A binder for this site on a DUF2059 domain-containing protein from Flavobacteriaceae has to cover a helical surface where leucines, methionines and aromatic rings lie among hydroxyl groups and charges. It must bury the nonpolar parts without leaving the polar ones short of partners. All structures and outcomes here come from computer prediction, and none has been measured.

Target: MKKTILLTIVFFLGSFITVRAQDEAFVQDAFKLTKMSLSGSIEASMSQVYTMIPEDNVEAFKKELQPIMDDFYMKLAKKSTEYYTHEEVKELLNFYNSELGKKSLKVQEKMTKESMGMAQELNMKIMPLIQKYSK

Starting minibinder: DDDDDDVVLFLIFLFNFIFFPIAFNILTDALILVSIRKERGDDDDDDDDDELLSSQVDFALDILDDGREENEELLRKLRSN

Predicted starting complex, target first:
């Protein structure tokens, strides 16, 4: 009787440990996916900030920026686990490791860079018009 | 100062170029998952696909709301100076 109760308690405690390990693996897979899928597009956006930094300071700035961005990616990854299952994260990881998936990420990065340039050109054309009609 | 105002406005512009691409990537991933499931033949039930797409729209909206909150915090810092 008492021995059976003790074995049941040990079994339940072991189950908690197993569940915790799976949750950690899920978060780490989500973190890998988040960095893989977004880092190119976000780096393209950050490139405008680098032009504001004196050239001699850019590498120091990037070094201090890295842990800030990694924390941001971890927060996104944890948030994503509220919306994706672990199986879905693994399916997306498999896709982005394929040749088509790798091309998709490169295209997304290129489109982000080009969209910023196009927005800057549009703003240069719109600003004189705004000034003309705001008087 | 006008230089501080310009920096804050630039940061707001930059955050829009961070948060909107994130939202689009989330929606793209949802379409990839739907496509993988349809090609694999696992899912003949459109209700499961609708639930997935609805969940990913909620995720994208949550991300955009986070971006809006960051913009409001930056504006408060500008106004407090």
């Amino acid at each position: 009787m008492k021995k059976t109760i003790l074995l049941t308690i040990v079994f339940f405690l072991g189950s908690f440990i197993t569940v915790r390990a799976q949750d950690e693996a899920f978060v780490q897979d989500a973190f890998k996916l988040t960095k893989m899928s977004l880092s190119g597009s976000i780096e393209a956006s950050m490139s405008q900030v680098y032009t504001m930094i004196p050239e001699d300071n850019v590498e120091a700035f990037k070094k201090e920026l890295q842990p800030i961005m990694d924390d941001f990616y971890m927060k996104l990854a944890k948030k994503s686990t509220e919306y994706y299952t672990h199986e879905e994260v693994k399916e997306l990881l498999n896709f982005y490791n394929s040749e088509l998936g790798k091309k998709s990420l490169k295209v997304q990065e290129k489109m982000t860079k080009e969209s910023m340039g196009m927005a800057q050109e549009l703003n240069m054309k719109i600003m004189p018009l705004i000034q003309k009609y705001s008087k | 100062d006008d230089d501080d105002d310009d920096v804050v406005l630039f940061l707001i512009f930059l955050f829009n170029f961070i948060f909107f691409p994130i939202a689009f990537n989330i929606l793209t991933d949802a379409l990839i998952l739907v496509s993988i499931r349809k090609e694999r033949g696992d899912d003949d039930d459109d209700d499961d696909d609708d639930e997935l797409l609805s969940s990913q729209v909620d995720f994208a909206l949550d991300i955009l709301d986070d971006g809006r909150e960051e913009n409001e915090e930056l504006l408060r810092k500008l106004r407090s100076n």

The binder's first helix runs along a hydrophobic stretch that includes the target's Leu38, Ile42, Phe72 and Leu92, while its second helix meets the target's Lys79, Tyr83 and Tyr84. Each variant is compared with the reference, the best design so far. Substituted residues always belong to the binder, and the residues they touch to the target.

The first variant combines I32L, L33M and S55E. Ile32 packs against Leu92, Phe95 and Tyr96, Leu33 against Tyr84, Glu88, Glu91 and Leu92, and Ser55 grazes Tyr83. Predicted affinity falls sharply. No reliable bound arrangement emerges, so we can only suspect that this patch is sensitive to side-chain shape or added charge.

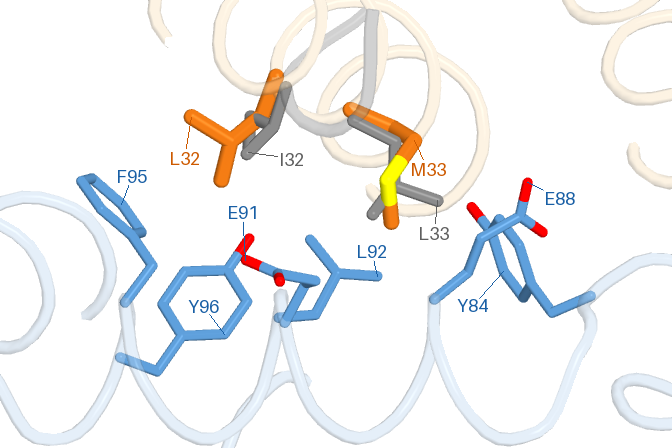
I32L and L33M near the target's Tyr84, Leu92, Phe95 and Tyr96, with old side chains gray, new ones orange and target residues blue. These views use one predicted model apiece and draw its polar contacts as dashes; the discussion ignores those that don't recur across predictions.

L14I changes a leucine that brushes Val49, and D66L removes an aspartate paired with Lys79. The variant ranks about level with the reference. Neither new residue holds a contact, and the binder's Asp62 and Ile63 also let go of Lys79, suggesting that these interactions contribute little here.

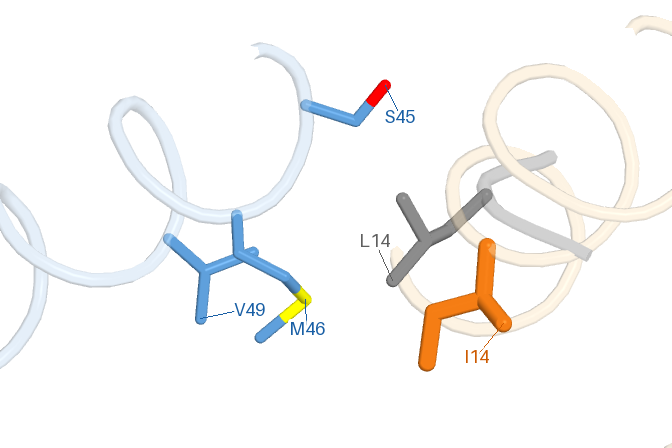
L14I beside the target's Ser45, Met46 and Val49.

Next come D58R, at the edge of Tyr83, and F59Y, whose phenylalanine lies on Lys79, Ser80 and Tyr83. Predicted affinity is essentially unchanged. Arg58 finds no partner and Tyr59 keeps the same packing, so the extra hydroxyl seems tolerated.

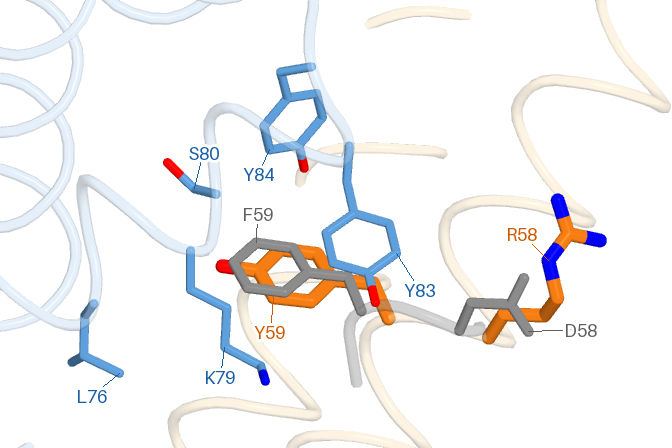
D58R and F59Y near the target's Lys79, Ser80 and Tyr83.

P21L replaces a proline with no steady contact, and N25Q lengthens an asparagine resting on Leu38. The pair is predicted to strengthen binding and becomes the reference. Leu21 packs on Ser41 and Thr112, while Gln25 adds Ser37 and hydrogen-bonds to Tyr96. Longer reach and the removal of a helix-distorting proline may both help, despite a lost hydrogen bond between the binder's Phe17 and the target's Ser45.

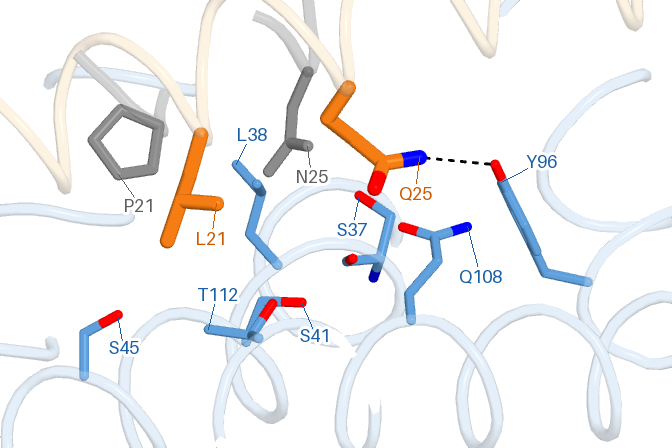
P21L and N25Q with the target's Leu38, Ser41, Tyr96 and Thr112.

The following variant carries D4Y, L14K, L21Y and I63L. Asp4 skims Thr4, Leu14 touches Ser45, Leu21 meets Ser41 and Thr112, and Ile63 rests on Lys79. It ranks worse. Yet Lys14 hydrogen-bonds to Ser45 and Gln48, and Tyr21 to Ser41 and Gln108, while Leu63 shifts to Leu76 and Tyr4 is free. Partly burying the lysine's charge may cost more than these bonds repay.

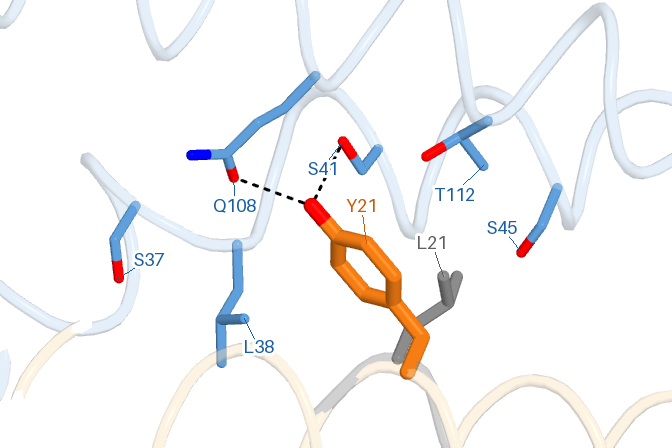
L21Y near the target's Leu38, Ser41 and Gln108.

Now consider D5H, D29F, S55I and G67D. Asp29 packs on Leu92 and Tyr96 and hydrogen-bonds to the latter, Ser55 grazes Tyr83, and the other two lack partners. These substitutions are expected to reduce affinity. Phe29 gains packing and Ile55 settles on Tyr83, but the bond from position 29 disappears, as does that from the binder's Gln56 to the target's Tyr83 backbone. Nonpolar contact may be a poor replacement for those bonds.

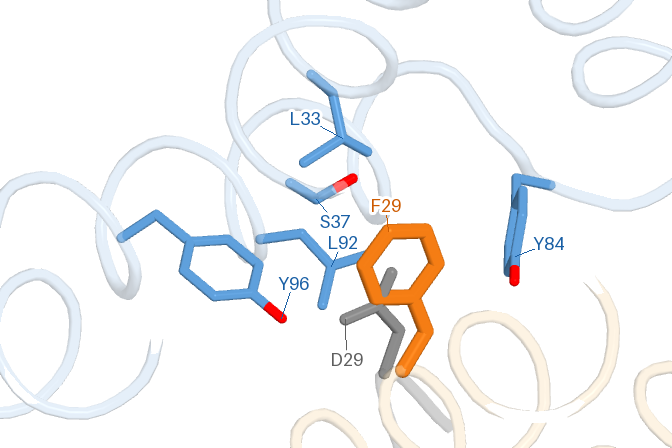
D29F among the target's Leu33, Ser37, Tyr84, Leu92 and Tyr96.

V7I enlarges a valine touching Met1, Ile5 and Met52. It comes with N71A, which barely reaches Phe12, and N81Q, away from the interface. The ranking holds steady. Of the three, only Ile7 makes contact, with Met52 alone, so the other contacts appear dispensable.

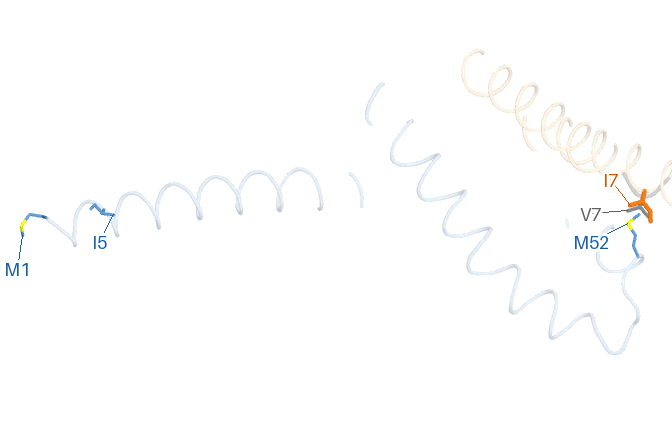
V7I with the target's Met1, Ile5 and Met52.

F13H, R37K, Q56I and F59M all alter interface residues. Phe13 packs on Met116 and Ala119, Arg37 pairs with Glu88, Gln56 hydrogen-bonds to Tyr83 and Tyr84, and Phe59 covers Lys79, Ser80 and both tyrosines. Predicted affinity falls. Lys37 keeps the salt bridge, but His13 loses contact, Ile56 cannot make the side-chain hydrogen bonds, and Met59 retains only Ser80 and Tyr83. Any of these losses could be responsible.

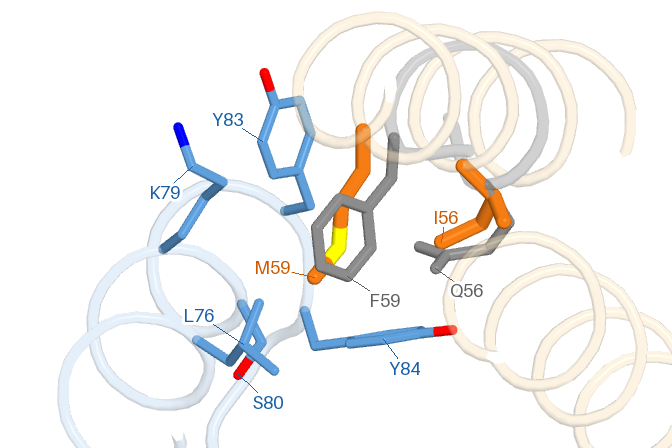
Q56I and F59M near the target's Lys79, Tyr83 and Tyr84.

Another variant joins F15K, R37K, D58N and D66P. Phe15 lies on Ile9, Phe12 and Leu13, Asp58 grazes Tyr83, and Arg37 and Asp66 pair with Glu88 and Lys79. The combination is predicted to weaken binding. Lys15 keeps only Phe12, Asn58 still grazes Tyr83, and both salt bridges vanish. Since leucine at 66 was tolerated, proline's disruption of the helix is a plausible contributor.

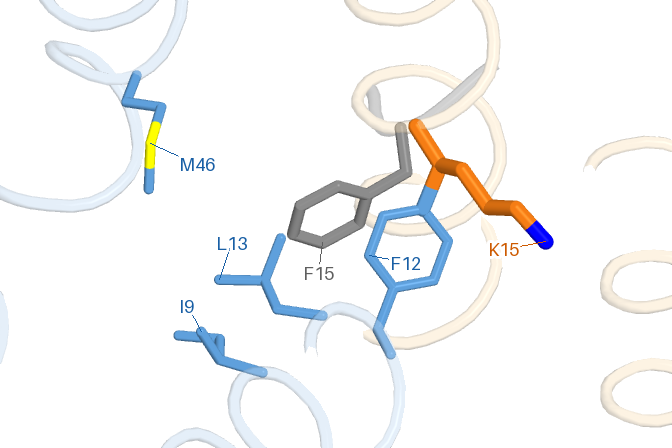
F15K beside the target's Ile9, Phe12 and Leu13.

F15V and F59L shrink the rings on the Phe12 and Tyr83 patches, respectively, while N71F enlarges a residue skimming Phe12. This variant ranks below the reference. Val15 and Phe71 make no steady contact, Leu59 misses Tyr84, and the binder's Gln56 loses its bond to the target's Tyr83 backbone. An aromatic ring at 59 may support this corner better.

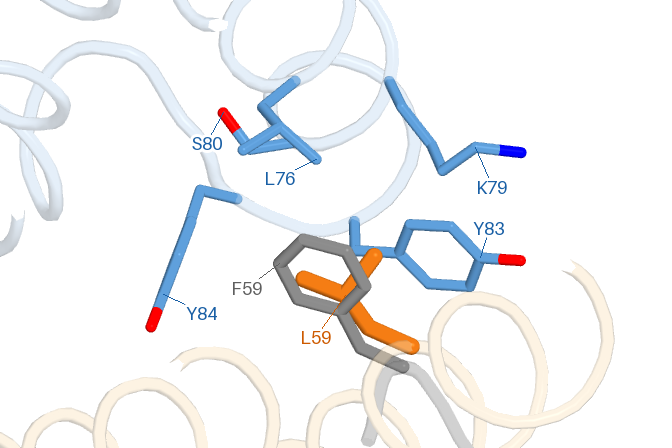
F59L with the target's Lys79, Ser80, Tyr83 and Tyr84.

Take F19Y, F24Y and E73K. Phe19 lightly touches Phe12 and Phe16, and the others have no lasting partner. Predicted affinity rises, and all three enter the reference. Tyr19 just reaches Phe72 and the other two remain free, so the contacts do not explain the gain.

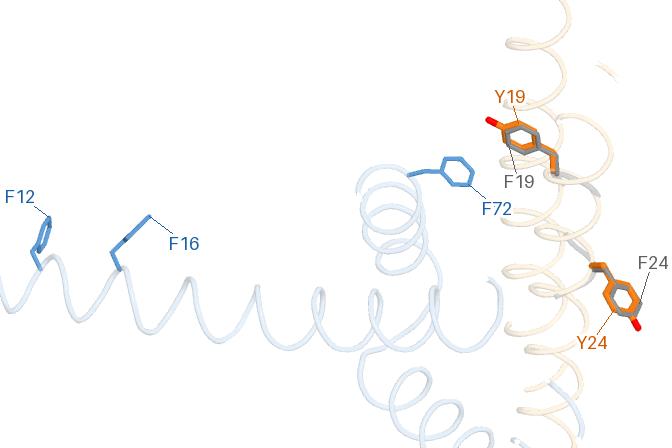
F19Y and F24Y, shown with the target's Phe12, Phe16 and Phe72.

I63S and D66Q both change neighbors of Lys79, one packing against it and the other forming a salt bridge. The variant ranks worse. Neither replacement keeps contact, and the binder's Phe59 slips off the target's Tyr84. Losing the Lys79 contacts was harmless earlier, so small, polar Ser63 may instead support the second helix poorly.

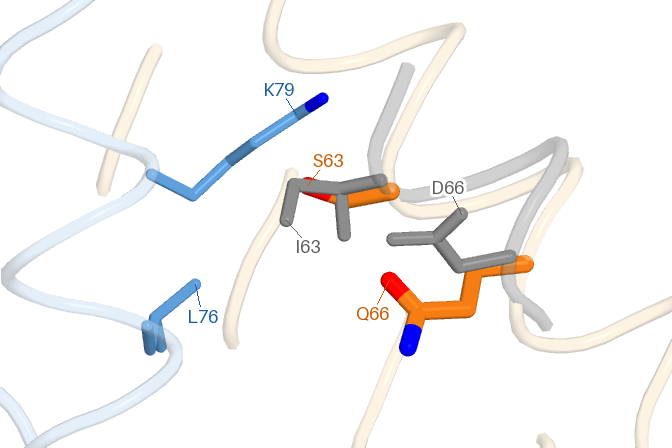
I63S and D66Q near the target's Leu76 and Lys79.

F10V trims a ring lying on Gln48, Met52 and Met116, L21Y returns to the leucine on Ser41 and Thr112, and S55T alters the serine by Tyr83. Together they are expected to enhance affinity, and they are carried forward. Val10 keeps Gln48 and Met52, Thr55 packs on Tyr83, and Tyr21 covers Leu38 while hydrogen-bonding to Ser41 and Gln108. Tyrosine seems to suit this mixed surface, so its earlier setback may have come from the accompanying substitutions.

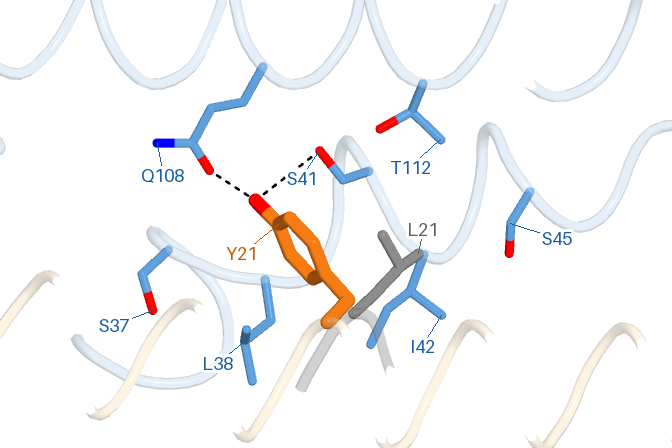
L21Y among the target's Leu38, Ser41, Gln108 and Thr112.

D2I replaces an unengaged aspartate, and L14Y a leucine on Ser45 and Met46. Predicted affinity stays much the same. Tyr14 touches Val49 and hydrogen-bonds to Gln48 and the Ser45 backbone, while Ile2 takes over the target's Met52 from the binder's Val7. This looks like an even exchange of contacts.

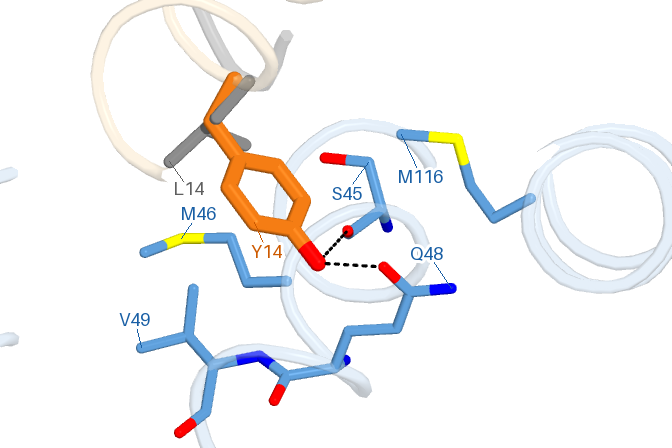
L14Y near the target's Ser45, Met46, Gln48 and Val49.

V7I, on Met52, is now combined with F15T, F20G and K38R, at positions with no steady contact in this reference. The variant ranks better and becomes the reference. Ile7 stays on Met52, and the binder's Phe13 and Leu14 gain the target's Gln48 and Val49, respectively. V7I brought no gain in its earlier setting, so shedding idle phenylalanines may matter, though the contacts leave this open.

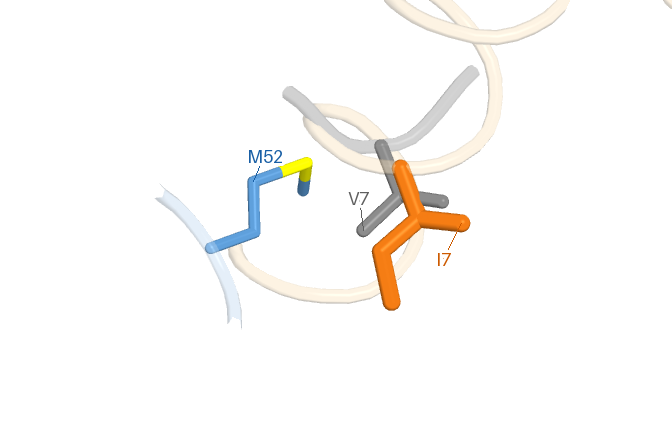
V7I beside the target's Met52.

D50E changes a residue off the interface, and Q56N shortens the glutamine bonded to Tyr83 and Tyr84. No real change in affinity is predicted. Asn56 keeps Tyr84 but loses the Tyr83 backbone, so that bond may be the less important, or be offset by a new salt bridge from the binder's Arg37 to the target's Glu91.

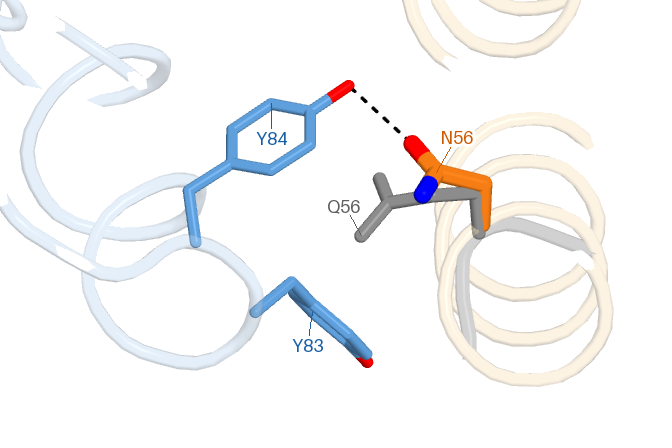
Q56N with the target's Tyr83 and Tyr84.

L33F enlarges the leucine among Tyr84, Glu88, Glu91 and Leu92, and L52A trims one that grazes Glu88. The pair is predicted to weaken binding. Phe33 loses Glu91, Ala52 touches nothing, and the binder's Asp29 and Gln56 each give up a contact. The ring may fit this space poorly.

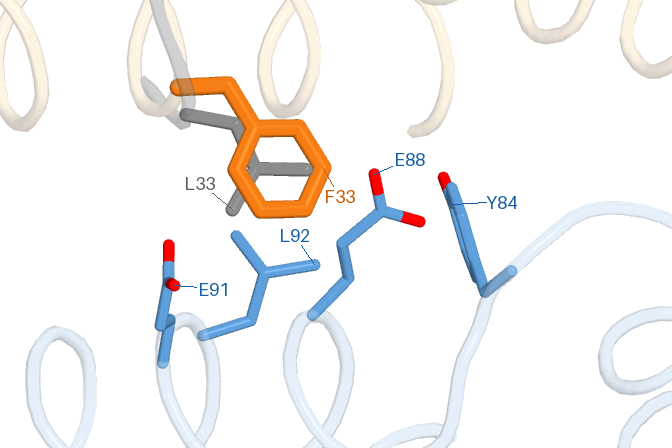
L33F among the target's Tyr84, Glu88, Glu91 and Leu92.

Y21W, Y24H and L33F alter the tyrosine bonded to Ser41 and Gln108, a tyrosine skimming Gln108, and the same enclosed leucine. Predicted affinity falls. Trp21 loses Leu38 and the hydrogen bond to Gln108, His24 is free, and Phe33 keeps only the two glutamates. Both larger rings may be awkward fits.

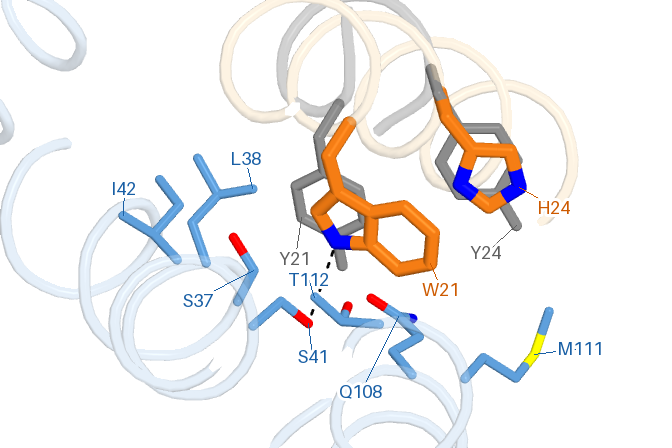
Y21W and Y24H near the target's Leu38, Ser41 and Gln108.

The best design overall is the reference formed by adding V7I, F15T, F20G and K38R. It ranks far better than the start, with a confidently predicted interface.

Final minibinder: DDDDDDIVLVLIFLTNFIYGYIAYQILTDALILVSIRRERGDDDDDDDDDELLSTQVDFALDILDDGREENEKLLRKLRSN

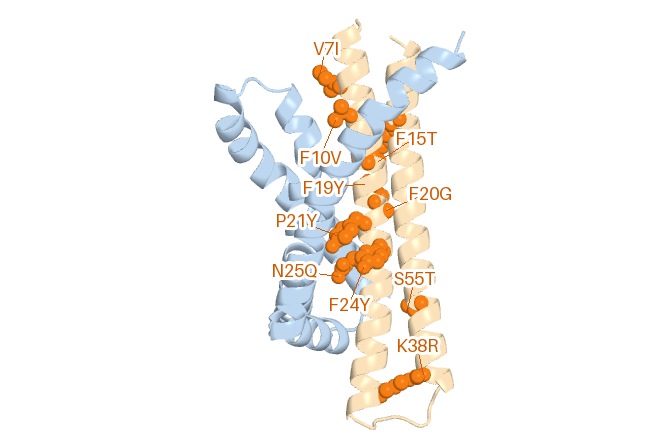
The final complex, with the target pale blue, the binder pale orange and side chains that differ from the start as orange spheres.

The predictions favor a hydrophobic first helix with well-placed polar groups, although substitutions made in combination leave individual credit uncertain. The binder's Phe13, Phe17, Ile18 and Ile22 cover the target's Met116, Ile42, Phe72 and Leu76, and aliphatic Ile32 and Leu33 fit around the target's Leu92. Among these, binder position 21 suits a tyrosine that bonds to the target's Ser41 and Gln108, and positions 25 and 29 suit glutamine and aspartate bonding to the target's Tyr96.

At the edges, the favored binder has arginines at 37 and 40 facing the target's Glu88 and Glu91, with an amide at 56 and an aromatic ring at 59 against the target's Tyr83 and Tyr84. Its salt bridges to the target's Lys79 seem less essential. The predictions argue against proline within the helices, bulky rings at binder position 33, and trading hydrogen bonds to the target's tyrosines for nonpolar bulk.